Q: An aspartate in a short loop between two helices marks this site on a ribbon-helix-helix (RHH) domain-containing protein from Pseudomonadota.

The target is: MENRTARLTLLIDPAKKQIFEEICALHDLTPSQVVRQMIRDYVQQHGTPEQHARMPPNARLSTR

The starting antibody Fv is: VH: EVQLQQSGAELVKPGASVKLSCKASGYTFTKSAMHWVKQRPGRGLEWIGRIHPKKVVIKYNEKFKSKATLTVDKPSSTAYMQLSSLTSEDSAVYYCARAVTGDIIELDYWGQGTTLTVSS VL: QAVVTQESALTTSPGETVTLTCRSSTGAVGDVYEVNWVQEKPDHLFTGLIGGATVRIPGVPARFSGSLIGNKAALTITGAQTEDEAIYFCALLGVYDTVFGGGTKLTVL

Predicted structure:
């Protein structure tokens, strides 16, 4: 199951945060969905086969 | 009150181009993206693309990239979609829809639709 | 591009609770998509119902609720009314693609 109940917190430069939020809005995207996509892309690109196998099954393909 | 008023029905011949309009009122035009959507009977809804008027940021569905061109006129608060090289497959009802983006995305207001008929 | 699947038709009765679902071929709808639900009534009358998968758009009756269940998005109408007879579409708005479902025709007898 995809379960968005965990928190990842970071401190970033206020100007970078504002620029990021503005870009997201211009592209009709939320900051949270963009970060979730970045995390998914990073795991796909850099993860081991074992780490990929541990990804929640629902993050890859609908089970029909 | 937010309204999206679309241009009237069009009857065109194959090979021609047409430009459909969506006039927005009741909100600040440059603060929200406008989506364009195609509806054919039995085919559901197909997303064509979106345009954000502030910096004219555009994203197209790959299927429509060579078919549709999205533009805006900020002074008149009007979004446009030009469809080129028309075929009978382009016969459909076309909608504009506003997206409000913050912590979430809401497709809240839709235009009444413009019927396009392409026939010889 | 993702394929978004919805039930083609559902029938319910006034006062009953009915749930419509929305599934993507490319993965869980709640991972990278902002889910919307939209209602089409006769004469091409489209109205937004739910944004952010769960949030009622202002003015939408409280009987409409959205949720994420497993790999799917769900629209639940609690206490269906005859005026709820309509076609309901889900929209998945993502970073790389935006895709609509085929729509569910809801009949209220």
């Amino acid at each position: 199951m995809e379960n968005r109940t965990a928190r990842l917190t970071l401190l970033i430069d206020p100007a970078k945060k504002q620029i990021f939020e503005e870009i997201c809005a211009l592209h009709d995207l939320t900051p949270s969905q963009v970060v979730r996509q970045m995390i998914r892309d990073y795991v796909q690109q850099h993860g081991t086969p074992e780490q990929h196998a541990r990804m929640p099954p629902n993050a890859r393909l609908s089970t029909r | 009150e937010v309204q999206l008023q679309q241009s009237g029905a069009e009857l065109v011949k194959p090979g021609a181009s047409v430009k459909l309009s969506c006039k927005a009122s009741g909100y600040t035009f440059t603060k929200s993206a406008m989506h364009w959507v195609k509806q054919r009977p039995g085919r559901g809804l197909e997303w064509i693309g979106r345009i954000h008027p502030k910096k004219v940021v555009i994203k197209y569905n790959e299927k429509f990239k060579s078919k549709a061109t999205l533009t805006v006129d900020k002074p008149s608060s009007t979004a446009y979609m030009q469809l080129s090289s028309l075929t009978s497959e382009d016969s459909a009802v076309y909608y504009c829809a506003r997206a409000v983006t913050g912590d979430i995305i809401e497709l809240d207001y839709w235009g009444q639709g413009t019927t396009l008929t392409v026939s010889s | 591009q993702a394929v978004v699947t919805q039930e083609s038709a559902l029938t319910t009765s006034p006062g009953e609770t009915v749930t419509l679902t929305c599934r993507s071929s490319t993965g869980a709808v709640g991972d990278v998509y902002e889910v919307n639900w939209v209602q089409e009534k006769p004469d091409h009358l489209f109205t937004g119902l739910i944004g952010g998968a769960t949030v009622r758009i202002p003015g939408v009756p409280a009987r409409f609720s959205g949720s994420l269940i497993g790999n799917k998005a769900a629209l639940t109408i609690t206490g269906a009314q005859t005026e709820d007879e309509a076609i309901y579409f889900c929209a998945l708005l993502g970073v790389y693609d935006t895709v609509f479902g085929g729509g569910t025709k809801l009949t209220v007898l």

What should I keep in mind?

A: Structures and outcomes alike are computed predictions, not measurements. Numbering runs sequentially along each chain, and residues without a heavy-chain or light-chain label are the target's. The starting design, our current lead, has no reliable pose, so its contacts are unknown.

Q: Is the first round's variant, heavy-chain T101->L / light-chain G27->H, predicted to bind more strongly?

A: No, it appears comparable. The pose stays uncertain, and the current lead stands.

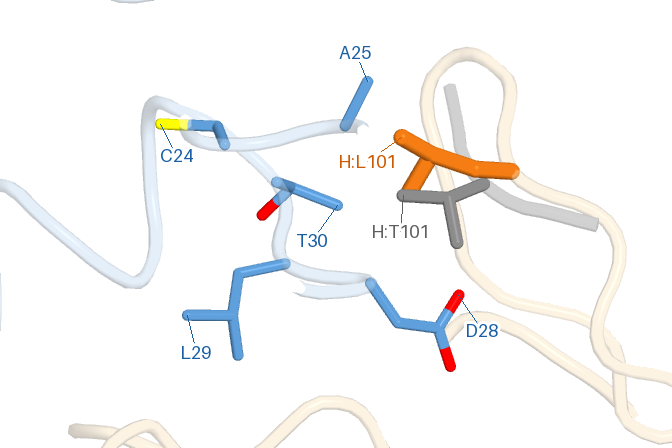
Heavy-chain T101->L near D28 and L29, with the old side chain gray, the new orange and the target's residues blue. Only one of the repeated predictions is pictured each time, with dashes for its possible hydrogen bonds; the text follows the consensus of the predictions, so the two can differ.

Q: How would you describe the impact of light-chain V32->T/G94->M?

A: Negative, most likely. No dependable contacts explain the predicted drop.

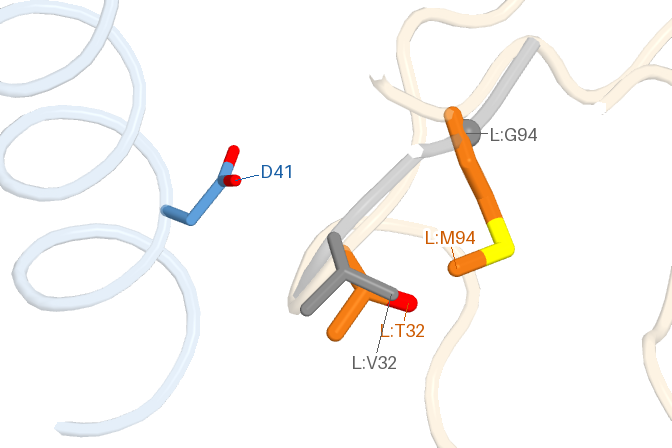
Light-chain V32->T/G94->M near D41, with the old binder overlaid on the new pose.

Q: Does heavy-chain K55->H / light-chain G94->T improve complementarity?

A: No, predicted binding worsens, still without a settled pose. Both setbacks replace light-chain G94, so its flexibility may matter, though neither isolates it.

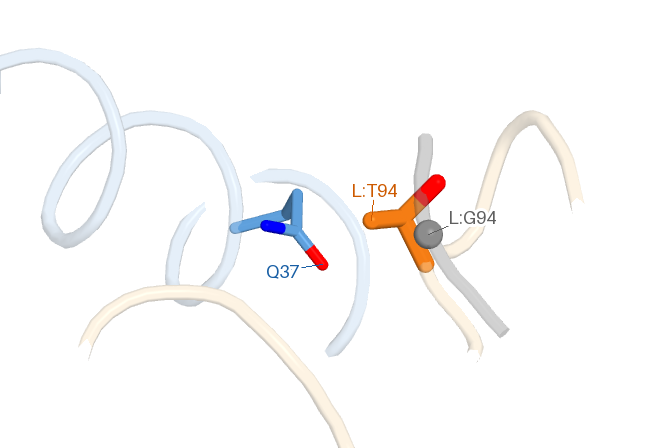
Light-chain G94->T near Q37, with the old binder overlaid on the new pose.

Q: Is heavy-chain A99->S / light-chain L93->N a poorer binder than the current lead?

A: No, it is predicted to bind better, and both substitutions carry forward. A pose emerges: the serine hydrogen-bonds to D28, while the asparagine bonds to D28's backbone and, through its own backbone, to Q33. Small polar groups in both CDR3 loops probably satisfy the aspartate region as hydrocarbon cannot.

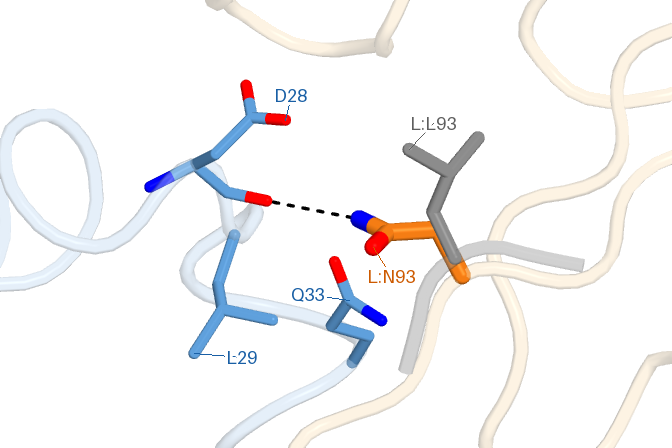
Light-chain L93->N with D28, L29 and Q33.

Q: Next is heavy-chain A33->V/V57->G / light-chain G27->E/G30->R. The old residues respectively touch D28, cover L26 and H27, graze P57 and N58, and make a backbone hydrogen bond to R4. Is this bad news?

A: Yes, predicted binding suffers badly, and no clear pose remains. Crowding near D28 or an arginine facing R4 could contribute.

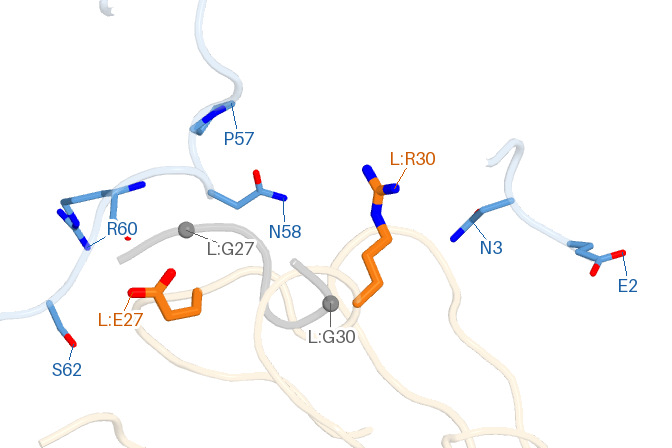
Light-chain G27->E/G30->R with E2, P57, N58 and R60.

Q: How does heavy-chain T101->A/I105->R fare? In CDR-H3, the threonine touches A25 and hydrogen-bonds to D28; the isoleucine lies against D28, L29 and T30.

A: It fares better in the prediction and becomes the current lead. The alanine rests on D28 and L29, and the arginine forms a salt bridge with D28. Pairing that charge plausibly outweighs the lost hydrogen bond.

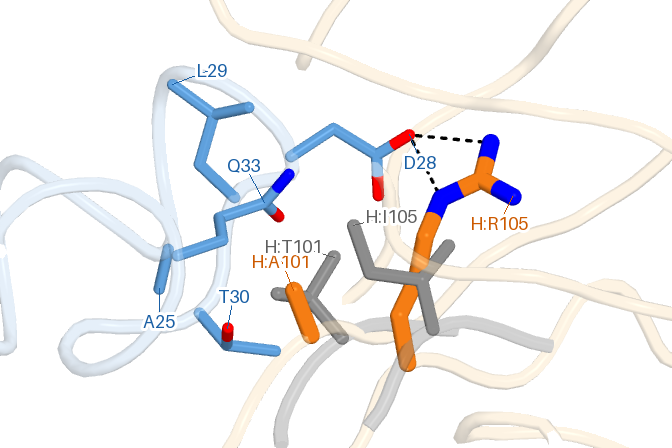
Heavy-chain T101->A/I105->R with A25, D28, L29 and T30.

Q: Light-chain T26->H/V95->F replaces a threonine grazing N58 and A59 and a valine against L29, V34 and Q37. Is stronger binding predicted?

A: No, it appears far weaker. Histidine bonds to A59's backbone and phenylalanine keeps the valine's partners, but light-chain V32 loses Q33 and Q37, and heavy-chain K55 loses L26. The bulkier rings may displace their neighbours.

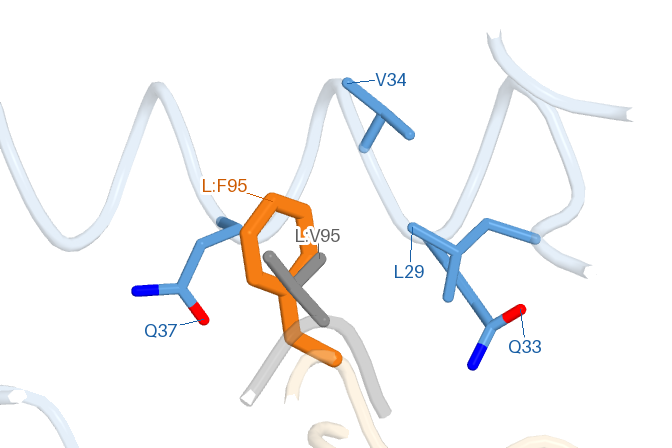
Light-chain V95->F with L29, V34 and Q37.

Q: What is the impact of heavy-chain K55->E/V57->I / light-chain A28->S/D97->A? The lysine touches L26, the valine L26 and H27, the alanine E2, and the aspartate nothing consistently.

A: Positive, most likely, and this predicted gain makes it the current lead. The heavy-chain partners are unchanged. The serine adds backbone-to-backbone hydrogen bonds with P57 and A59, the new alanine meets L61, and light-chain V3, S24 and T26 engage L61, A59 and R60. Removing a charge beside L61 may help this target loop settle, though no substitution is isolated.

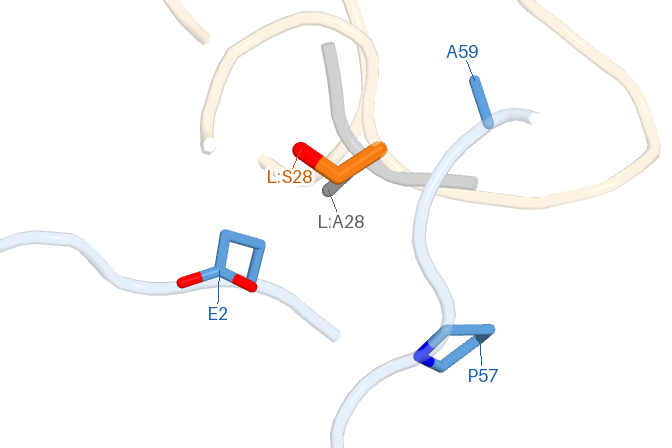
Light-chain A28->S with E2, P57 and A59.

Q: Does heavy-chain A101->V/R105->P / light-chain V32->A/N93->R improve the fit? The old alanine, arginine and asparagine all engage D28, while the valine contacts Q33, R36, Q37 and R40.

A: No, modelled binding worsens sharply. The new valine adds T30, which proline also touches, and the D28 salt bridge passes to the light-chain arginine. The new alanine only grazes R40 and N58, so lost helix packing is one likely cost.

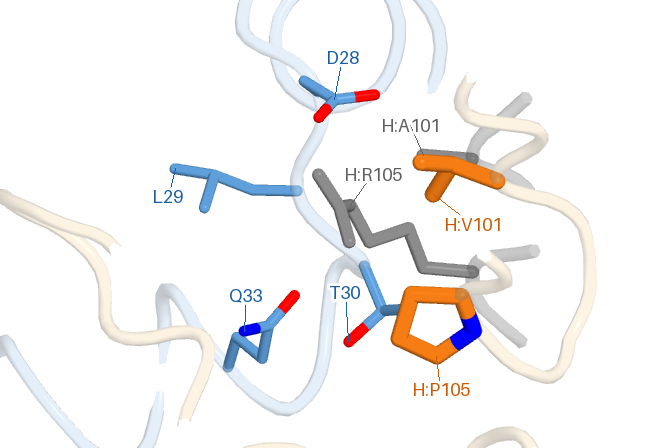
Heavy-chain A101->V/R105->P with D28, L29 and T30.

Q: Is heavy-chain H35->N / light-chain S28->T a poorer binder? The histidine hydrogen-bonds to D28, and the serine contacts E2, P57 and A59.

A: No, it is predicted to be equivalent, so the current lead stays. Threonine preserves the serine's contacts. Asparagine scarcely reaches D28, but heavy-chain R50 gains a salt bridge there, perhaps compensating.

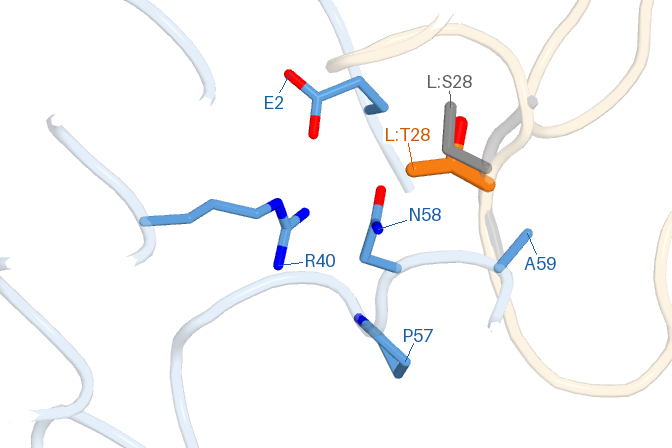
Light-chain S28->T with E2, P57 and A59.

Q: Light-chain S28->N/A97->L changes that same serine and the alanine on L61. Frankly, is that bad news?

A: Yes, predicted binding suffers. The backbone bonds survive and leucine still meets L61, but asparagine loses E2, and light-chain Y33, N71 and Y96 each lose a contact. The larger side chains may shift the light chain's fit.

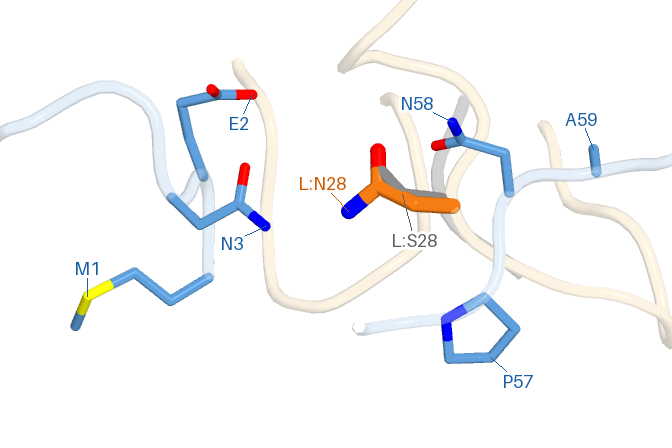
Light-chain S28->N with E2, P57, N58 and A59.

Q: How does heavy-chain K54->G/R105->I / light-chain V32->T/N93->Q fare? The lysine touches L26, the arginine and asparagine hold D28, and the valine lies along the helix from Q33 to R40.

A: It is predicted to fare much worse. Glycine and threonine make only glancing contact, isoleucine meets L29 and T30 without a salt bridge, and glutamine keeps just the Q33 bond. Loosening several anchors together probably explains it.

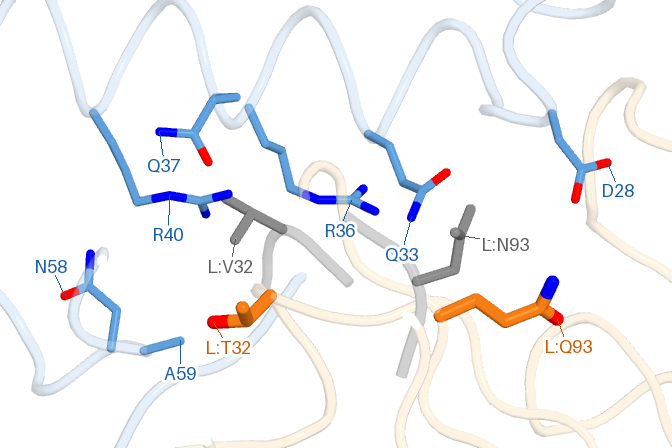
Light-chain V32->T/N93->Q with D28, Q33, Q37 and R40.

Q: Is heavy-chain H52->K / light-chain G27->S/G30->Q/Y33->D predicted to bind more strongly? The histidine touches L26, the glycines respectively skim P57 to A59 and bond to R4, and the tyrosine holds N58, A59 and L61.

A: No, it appears to bind far more weakly, with no trustworthy pose. Losing the tyrosine's packing and hydrogen bonds is one plausible cause.

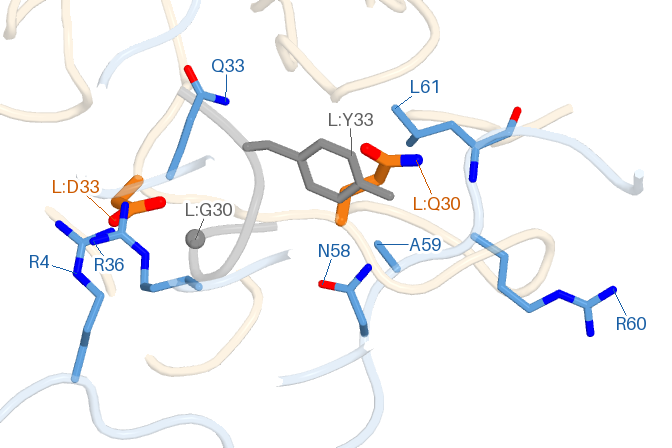
Light-chain G30->Q/Y33->D, overlaid on the earlier pose, with R4, N58, A59 and L61.

Q: What is the impact of heavy-chain A101->V/I104->V / light-chain S28->A/G30->T? The alanine touches D28 and L29, the isoleucine brushes T30, the serine bonds to P57 and A59, and the glycine to R4.

A: Strongly negative, the prediction suggests. The first valine adds A25 and T30, the second still brushes T30, and threonine retains R4. However, the new alanine lacks both backbone bonds, and heavy-chain A33 loses D28. A polar side chain may hold CDR-L1 in shape, since serine, threonine and asparagine all support those bonds.

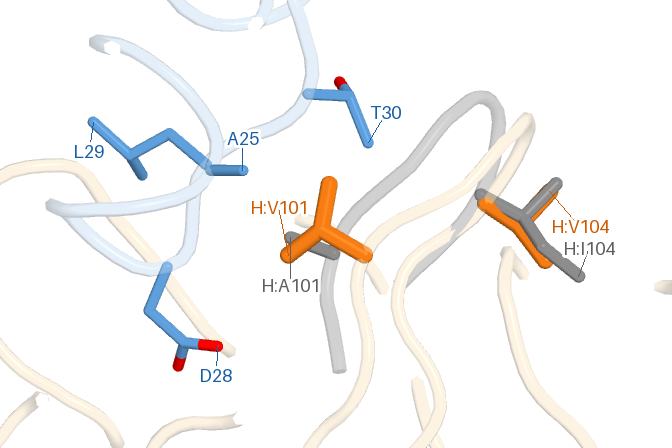
Heavy-chain A101->V/I104->V with A25, D28, L29 and T30.

Q: Does heavy-chain I57->T/R105->K / light-chain D31->K/Y96->R improve complementarity? The isoleucine covers L26 and H27, the arginine pairs with D28, the aspartate with R36 and R40, and the tyrosine meets Q37 and D41.

A: No, computed binding worsens greatly, and the pose becomes uncertain. A lysine facing two target arginines could be repelled, though the other substitutions may share the blame.

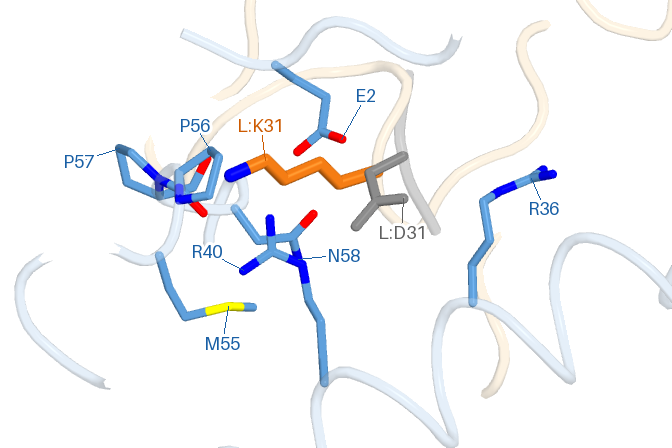
Light-chain D31->K, overlaid on the earlier pose, with E2, R36 and R40.

Q: Heavy-chain A33->R / light-chain V32->E replaces an alanine against D28 and the valine against R36, Q37 and R40. Is it a poorer binder?

A: Yes, far poorer by prediction, without a reliable pose. The charges look complementary, but these spots may lack room for long, charged side chains.

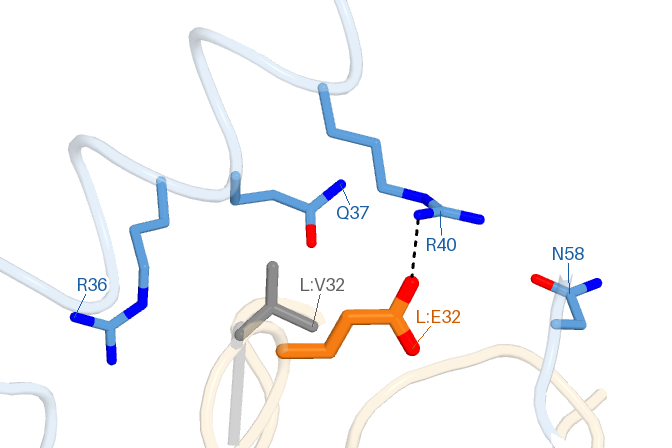
Light-chain V32->E with R36, Q37 and R40.

Q: Is light-chain T26->E/D31->S bad news? The threonine bonds to R60's backbone, and the aspartate bridges R36 and R40 while sitting near the like-charged E2.

A: Yes, predicted binding suffers heavily in this round. Glutamate finds no steady partner, and serine touches E2 and hydrogen-bonds with R40 and N58 but forms no salt bridges. Those losses probably outweigh any eased repulsion from E2.

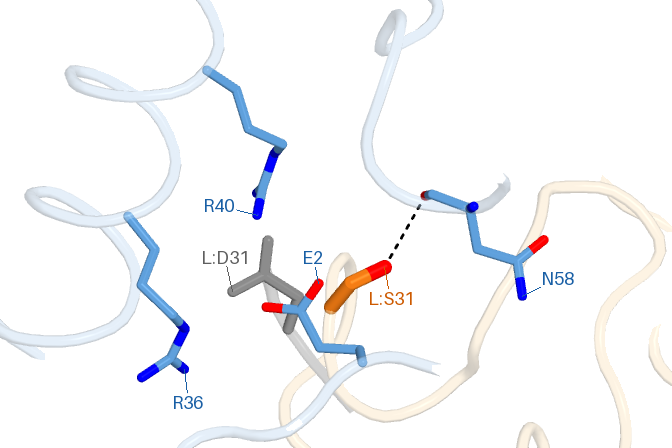
Light-chain D31->S with E2, R36, R40 and N58.

Q: Which design is best overall?

A: The one carrying heavy-chain K55->E/V57->I/A99->S/T101->A/I105->R and light-chain A28->S/L93->N/D97->A. It is predicted to bind far better than the start, with moderate confidence in its interface.

Its sequence is: VH: EVQLQQSGAELVKPGASVKLSCKASGYTFTKSAMHWVKQRPGRGLEWIGRIHPKEVIIKYNEKFKSKATLTVDKPSSTAYMQLSSLTSEDSAVYYCARSVAGDIRELDYWGQGTTLTVSS VL: QAVVTQESALTTSPGETVTLTCRSSTGSVGDVYEVNWVQEKPDHLFTGLIGGATVRIPGVPARFSGSLIGNKAALTITGAQTEDEAIYFCALNGVYATVFGGGTKLTVL

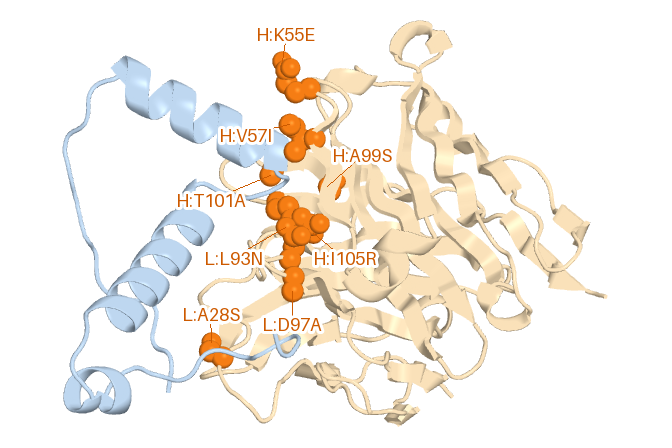
The final complex, with the target pale blue, the binder pale orange and side chains differing from the start as orange spheres.

Q: What does this target want from a binder?

A: The predictions favor hydrogen-bond donors and a positive charge around D28: heavy-chain H35, S99 and R105 and light-chain N93, with small heavy-chain A33 and A101 alongside. CDR-H2 covers L26 and H27.

Along the helix from Q33 to D41, they favor compact hydrophobic side chains at light-chain V32 and V95, an acid at light-chain D31 facing R36 and R40, and light-chain Y96 reaching D41. The loop from P57 to L61 suits serine or threonine at light-chain position 28, aromatic light-chain Y33 and small, uncharged light-chain A97.

They disfavor added bulk at snug positions, lost salt bridges, and charges in place of packing residues. Because every round combines substitutions, each single-position preference remains an inference.